# Substitutions in a minibinder against an XRE family regulator

A phenylalanine lies at the heart of this site, with hydrophobic side chains nearby and an acidic loop just after it. It belongs to the target, a putative XRE family transcriptional regulator from Desulfovibrionaceae. All structures and outcomes here were computed, and none was measured in a laboratory.

Target sequence: MNDLQTAFGDHLRFLRKAKNMTQEKLAEKSGLSVQYLGDVERGKANPTIAILEKIGSALEVSLVELFDIEDFQAHSDDLRQFVQEYVIRADSESIRRLYGIIRIISS

Starting binder, 77 residues: SFEGITVELLNEVLRALTRIGRRLRRRLRRVERSGKDPALARRLRIKLGIVRVAKIALVGYYFAFEQYKAARERRAQ

The binder met the target with two helices, and helix 2 lay against that phenylalanine, F67. Each round made one substitution in the parent, meaning the best design up to that point.

## Round 1: R52A

Binder R52, on helix 2, lay against target D68 and formed a salt bridge with it. According to the prediction, the R52A variant bound the target worse than the parent. It could not be placed reliably, so its contacts were unknown. Alanine has neither the charge nor the reach to pair with aspartate, which probably explained the loss.

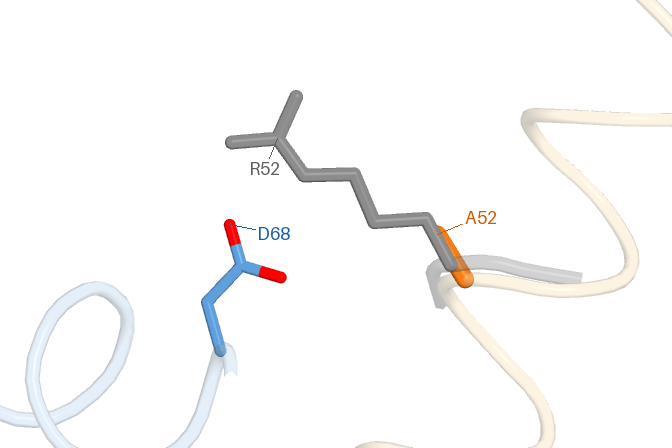
R52A near target D68, with the variant laid onto the parent's pose; the old side chain is gray, the new one orange and the target residue blue. Each close-up shows one of several predicted models, with close polar atoms joined by dashes; the discussion ignores those that don't recur across predictions.

## Round 2: L17I

Binder L17, on helix 1, touched target I105 near the C-terminus. The predicted effect of L17I on binding was detrimental, and no dependable binding mode emerged. Isoleucine is as large as leucine but branches closer to the backbone, which may have disturbed the packing or the helix.

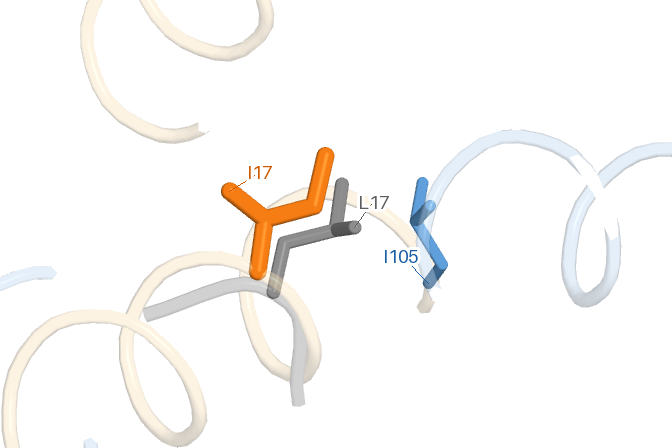
L17I beside target I105.

## Round 3: R52N

Asparagine replaced binder R52, the salt bridge partner of target D68. The expected effect on affinity was unfavorable, and the variant's position on the target was uncertain. A short, neutral amide apparently could not stand in for a long, positive side chain.

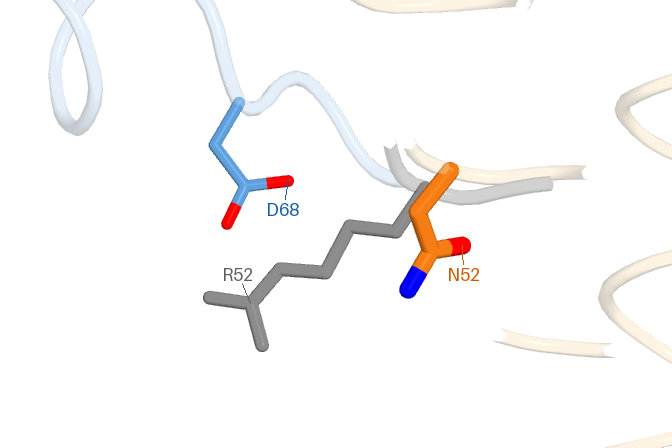
R52N near target D68, with the variant laid onto the parent's pose.

## Round 4: E66D

Binder E66, on helix 2, only grazed target N46. Following E66D, modelled affinity decreased relative to the parent, and the complex was poorly defined. So slight a contact did not explain the result, although aspartate's lower helix propensity may have contributed.

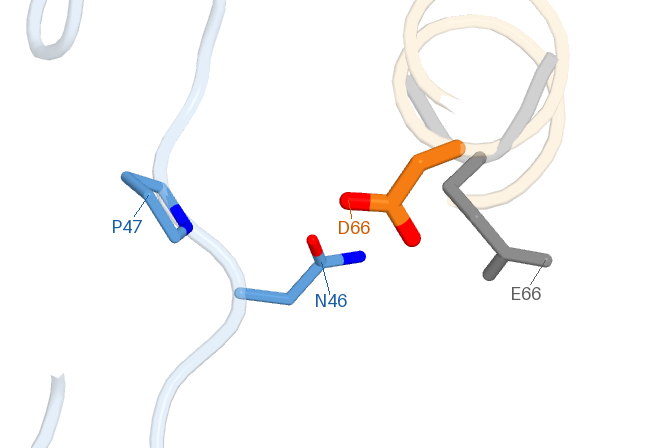
E66D near target N46 and P47, with the variant laid onto the parent's pose.

## Round 5: F63V

Binder F63, on helix 2, sat in a hydrophobic pocket formed by target L4, F8, P47, L52 and F67. With F63V, the binder was predicted to bind less strongly. No trustworthy arrangement was found, and valine was probably too small to span the pocket.

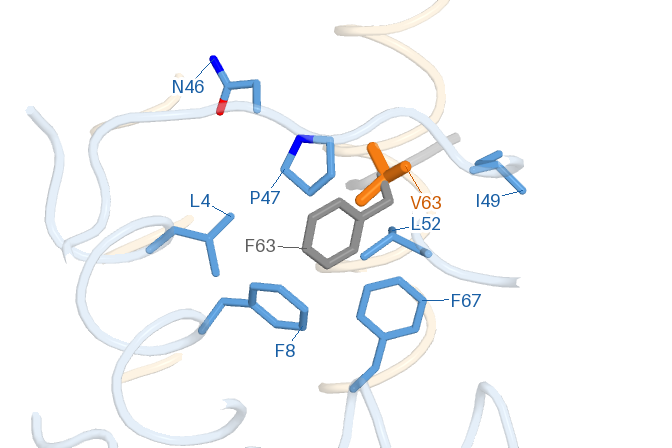
F63V among target L4, F8, N46, P47, I49, L52 and F67.

## Round 6: F63L

Leucine took the place of binder F63 in the pocket around target F8 and F67. Once F63L was introduced, the design became a weaker binder in the model, with no settled placement. Hydrophobic character alone seemed insufficient, suggesting that the ring's size or flat shape mattered.

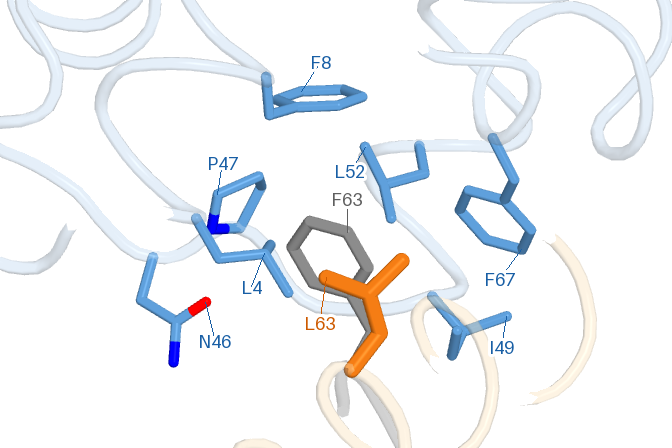
F63L, laid onto the parent's pose, among target L4, F8, N46, P47, I49, L52 and F67.

## Round 7: V59A

Binder V59, one helical turn from F63, rested against target F67 and I69. The prediction had the V59A variant binding worse than the parent. Its contacts could not be assigned with confidence, but removing two methyl groups plausibly left a gap over these hydrophobic residues.

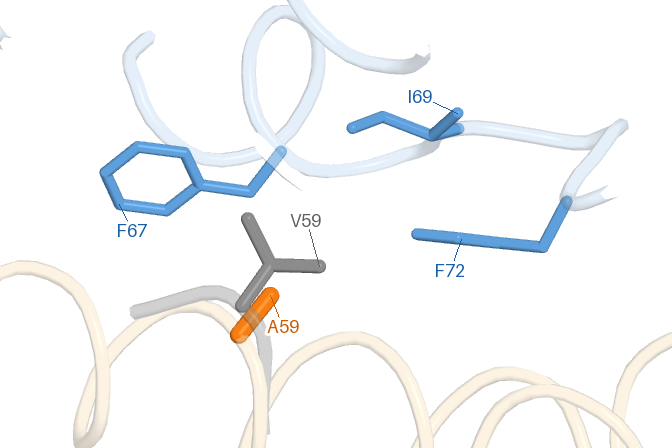
V59A, laid onto the parent's pose, near target F67, I69 and F72.

## Round 8: R52S

Binder R52, paired with target D68, was changed to serine. The computed effect on binding was detrimental, and the binding mode was unresolved. Serine, alanine and asparagine all gave up both length and charge, so either property, or both, could have been what the position needed.

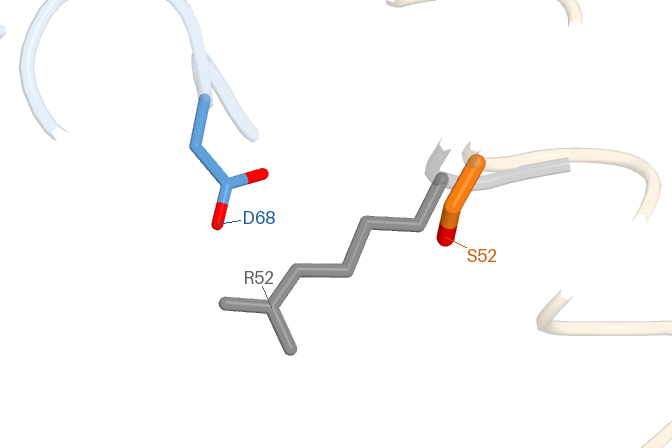
R52S near target D68, with the variant laid onto the parent's pose.

## Round 9: T18V

Binder T18, on helix 1, made only glancing contact with target E70 and F72. For T18V, the expected effect on affinity was harmful, and the model gave no reliable complex. Valine swaps a hydroxyl for a methyl group, which might suit the acidic loop less well, but the contacts offered no clear explanation.

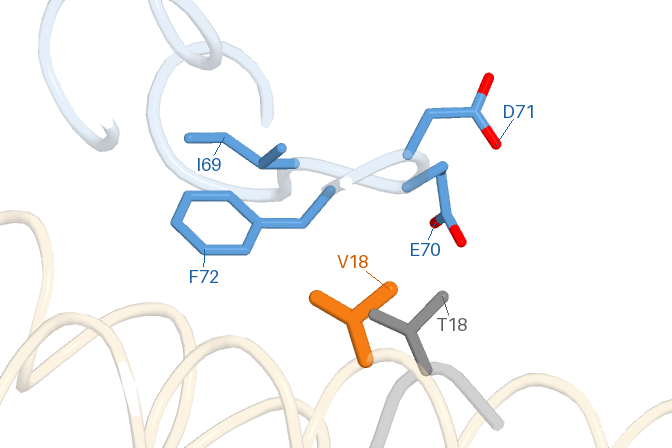
T18V beside target I69, E70, D71 and F72.

## Round 10: F63H

Histidine replaced binder F63, whose ring touched target L4, F8, P47, L52 and F67. Predicted affinity fell relative to the parent, and the variant's placement remained in doubt. Histidine kept a flat ring, but a smaller, polar one that was probably costly to bury among nonpolar side chains.

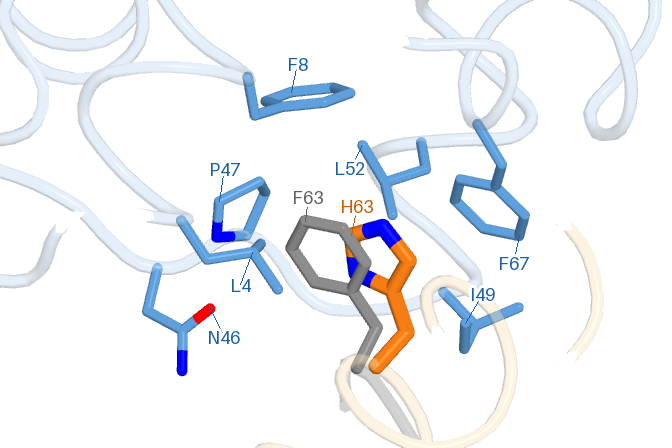
F63H, laid onto the parent's pose, among target L4, F8, N46, P47, I49, L52 and F67.

## Round 11: Y62M

Binder Y62, on helix 2, hydrogen bonded to target N2 and Q5 and leaned on L4, Q5 and N46. Carrying Y62M, the binder was expected to hold the target less strongly. No convincing pose resulted. Methionine lacks both the hydroxyl and the rigid ring, so it likely served this partly polar patch poorly.

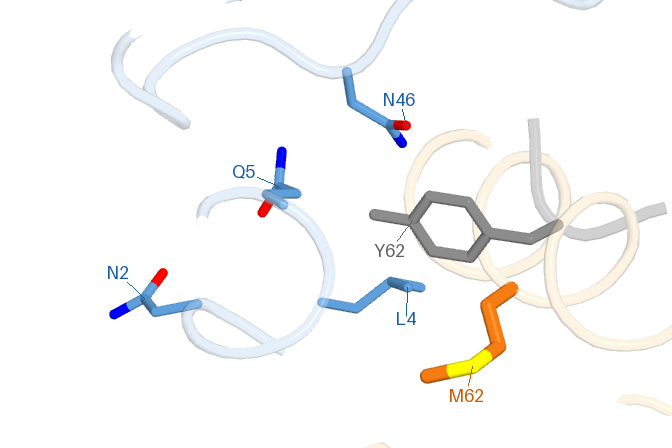
Y62M beside target N2, L4, Q5 and N46.

## Round 12: E66M

Binder E66, which brushed target N46, was changed to methionine. With E66M in place, the design became a tighter binder in the prediction and was carried forward as the parent.

M66 also scarcely reached N46, but the binder shifted on the target. Binder Y62 gained a hydrogen bond to target N46, and binder Q67 came to rest against target T48. An uncharged, helix-friendly residue may have let its neighbors settle onto this loop, whereas aspartate had kept the charge and offered less support to the helix.

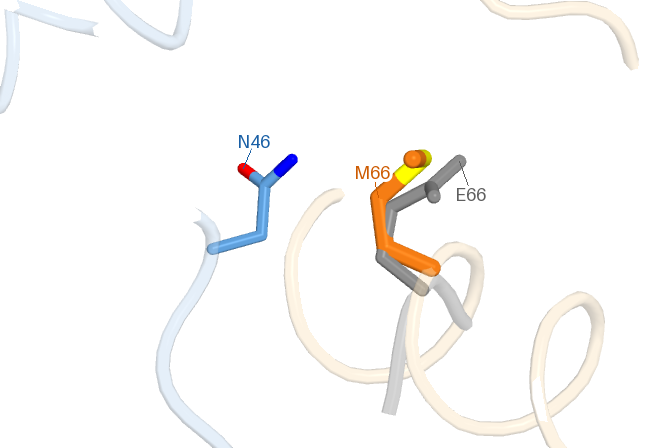
E66M beside target N46, with the old binder laid onto the new pose.

## Round 13: L14F

In the new parent, binder L14 on helix 1 touched target D3 and L4. According to the prediction, the L14F variant bound far better than the parent, and it was kept, with M66 still in place.

F14 packed against target L4, A7 and I69, and the pose moved again. Binder R22 gained packing against target D71, binder R25 formed a salt bridge with D71, and binder R52 formed one with target E70. The larger ring probably bridged the target's first helix and the loop around I69, helping to seat the arginines along the acidic stretch.

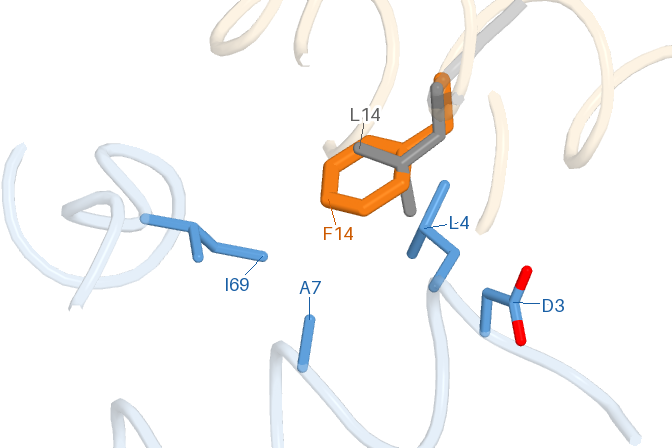
L14F near target D3, L4, A7 and I69, with the old binder laid onto the new pose.

## Round 14: N11A

Binder N11, on helix 1, lay against target N2 and hydrogen bonded to it and to the backbone of D3 and L4. The modelled effect of N11A on binding was detrimental.

A11 hardly reached N2. Binder Y62 gained contact with target Q5, but the R22 packing and R25 salt bridge at target D71 were lost, as was binder L58's contact with target L4. Alanine may have been too short to brace helix 1 against the target's N-terminus.

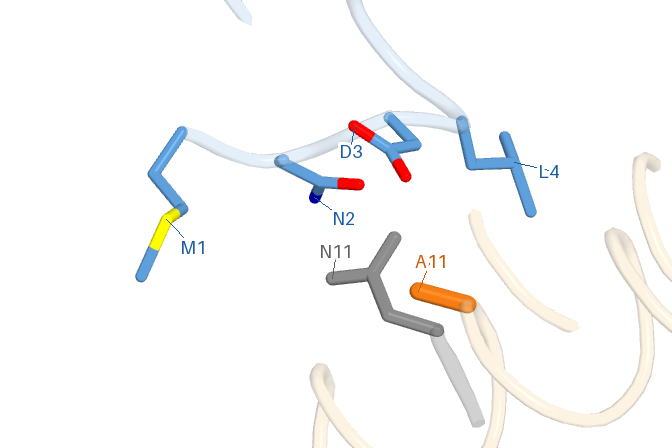
N11A beside target M1, N2, D3 and L4.

## Round 15: N11Q

Glutamine lengthened binder N11, the hydrogen bonding partner of target N2, D3 and L4, by one methylene. Essentially no effect on affinity was expected, and the parent kept N11.

Q11 still packed against N2 but made none of those hydrogen bonds, and binder L58 and V59 lost touch with target L4. Read alongside alanine, this suggested that reaching N2 mattered more than the particular hydrogen bonds.

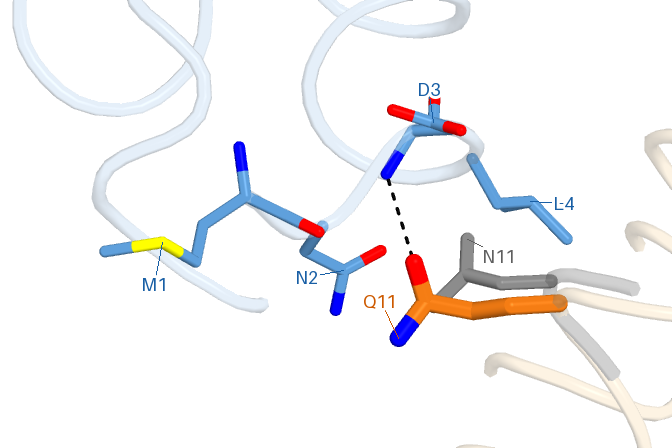
N11Q beside target M1, N2, D3 and L4.

## Round 16: Q67D

Binder Q67, on helix 2, touched target T48 and hydrogen bonded to the backbone of I49. Following Q67D, computed affinity increased over the parent's, and D67 joined F14 and M66 in the new parent.

D67 kept both interactions and added packing against target I49, which binder F63 now touched too. Binder R52 lost its salt bridge to target E70, and binder L58 and V59 lost contact with target L4. Target I49 lies at the start of a helix, where exposed backbone NH groups favor a negative charge, so the carboxylate was plausibly a better partner than the amide.

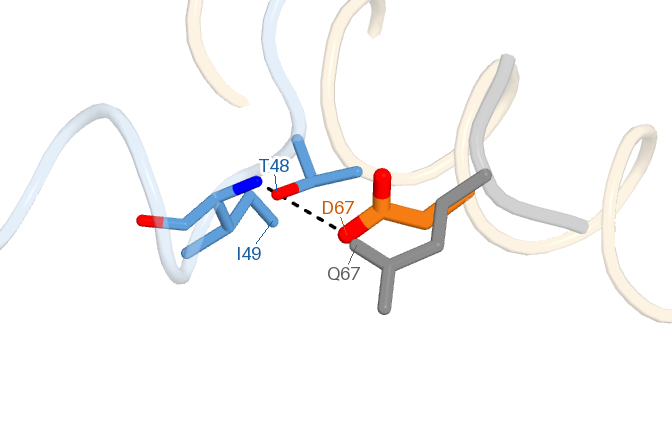
Q67D beside target T48 and I49.

## Round 17: R26H

Binder R26, on helix 1, formed a salt bridge with target D77. With R26H, the binder was predicted to bind about as strongly, and the substitution was not carried forward.

H26 had no consistent target contact, while binder R52 regained its salt bridge with target E70. Either the D77 pairing contributed little, as is common for exposed salt bridges, or the regained one may have offset its loss.

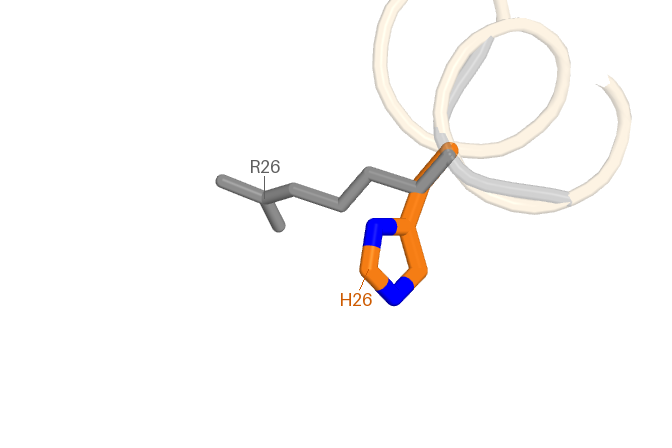
R26H, with the old binder laid onto the new pose and no target residue close enough to be drawn.

## Round 18: F63W

Binder F63 now touched target F8, P47, I49, L52 and F67. Once F63W was introduced, the design became a far weaker binder in the prediction.

W63 added contacts with target Q5 and N46 but lost I49, and the pose shifted. Binder Y62 traded its hydrogen bond to target N46 for one to Q5, and binder R22 lost its packing on target D71. New contacts from binder R52 and L58 to target E70 and L4, respectively, did not compensate. The indole was probably too large for the pocket and displaced the binder.

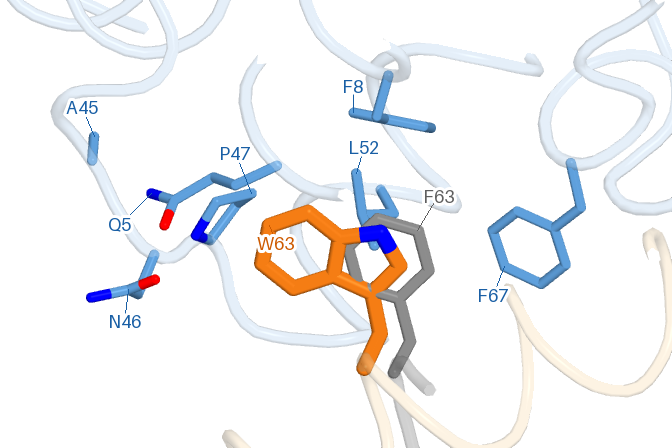
F63W among target Q5, F8, A45, N46, P47, L52 and F67.

## The design with L14F, E66M and Q67D

The best design combined these three substitutions. It was predicted to bind far better than the starting binder, and its interface was modelled with confidence.

Final sequence: SFEGITVELLNEVFRALTRIGRRLRRRLRRVERSGKDPALARRLRIKLGIVRVAKIALVGYYFAFMDYKAARERRAQ

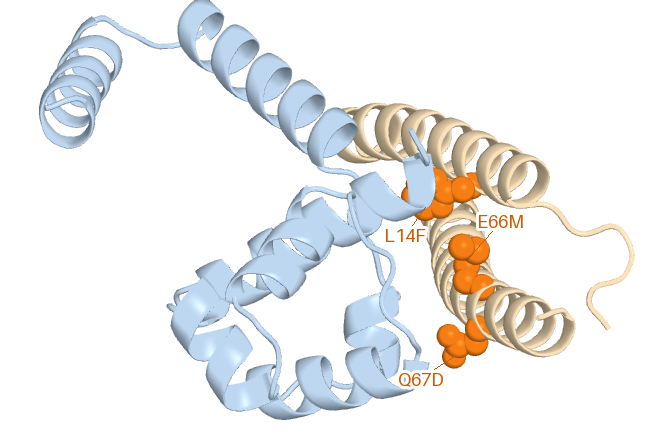
The whole final complex, with the target pale blue, the binder pale orange and the side chains changed by L14F, E66M and Q67D as orange spheres.

The predictions favored an interface built on two binder phenylalanines. F14, which gave the largest gain, spanned target L4, A7 and I69. F63 filled the pocket around target F8 and F67, where aliphatic, polar and larger replacements all fared worse. Beside it, V59 was preferred to alanine over target F67 and I69, and Y62 to methionine near target N2 and N46.

Around that core, the predictions favored a long, positive side chain at binder position 52 facing target D68, aspartate at 67 against the backbone of target I49, and methionine over an acidic residue at 66. Position 11 accepted either asparagine or glutamine, both long enough to pack against target N2. Binder R15, R22, R25 and R29 paired with target aspartates but were never substituted, while R26 could become histidine at no evident cost.

The predictions argued against trimming binder positions 11 or 59 to alanine, putting short neutral residues at 52, or changing the size of the ring at 63. Even L17I and T18V were disfavored in the starting design, so a side chain of similar size was not necessarily a safe substitution.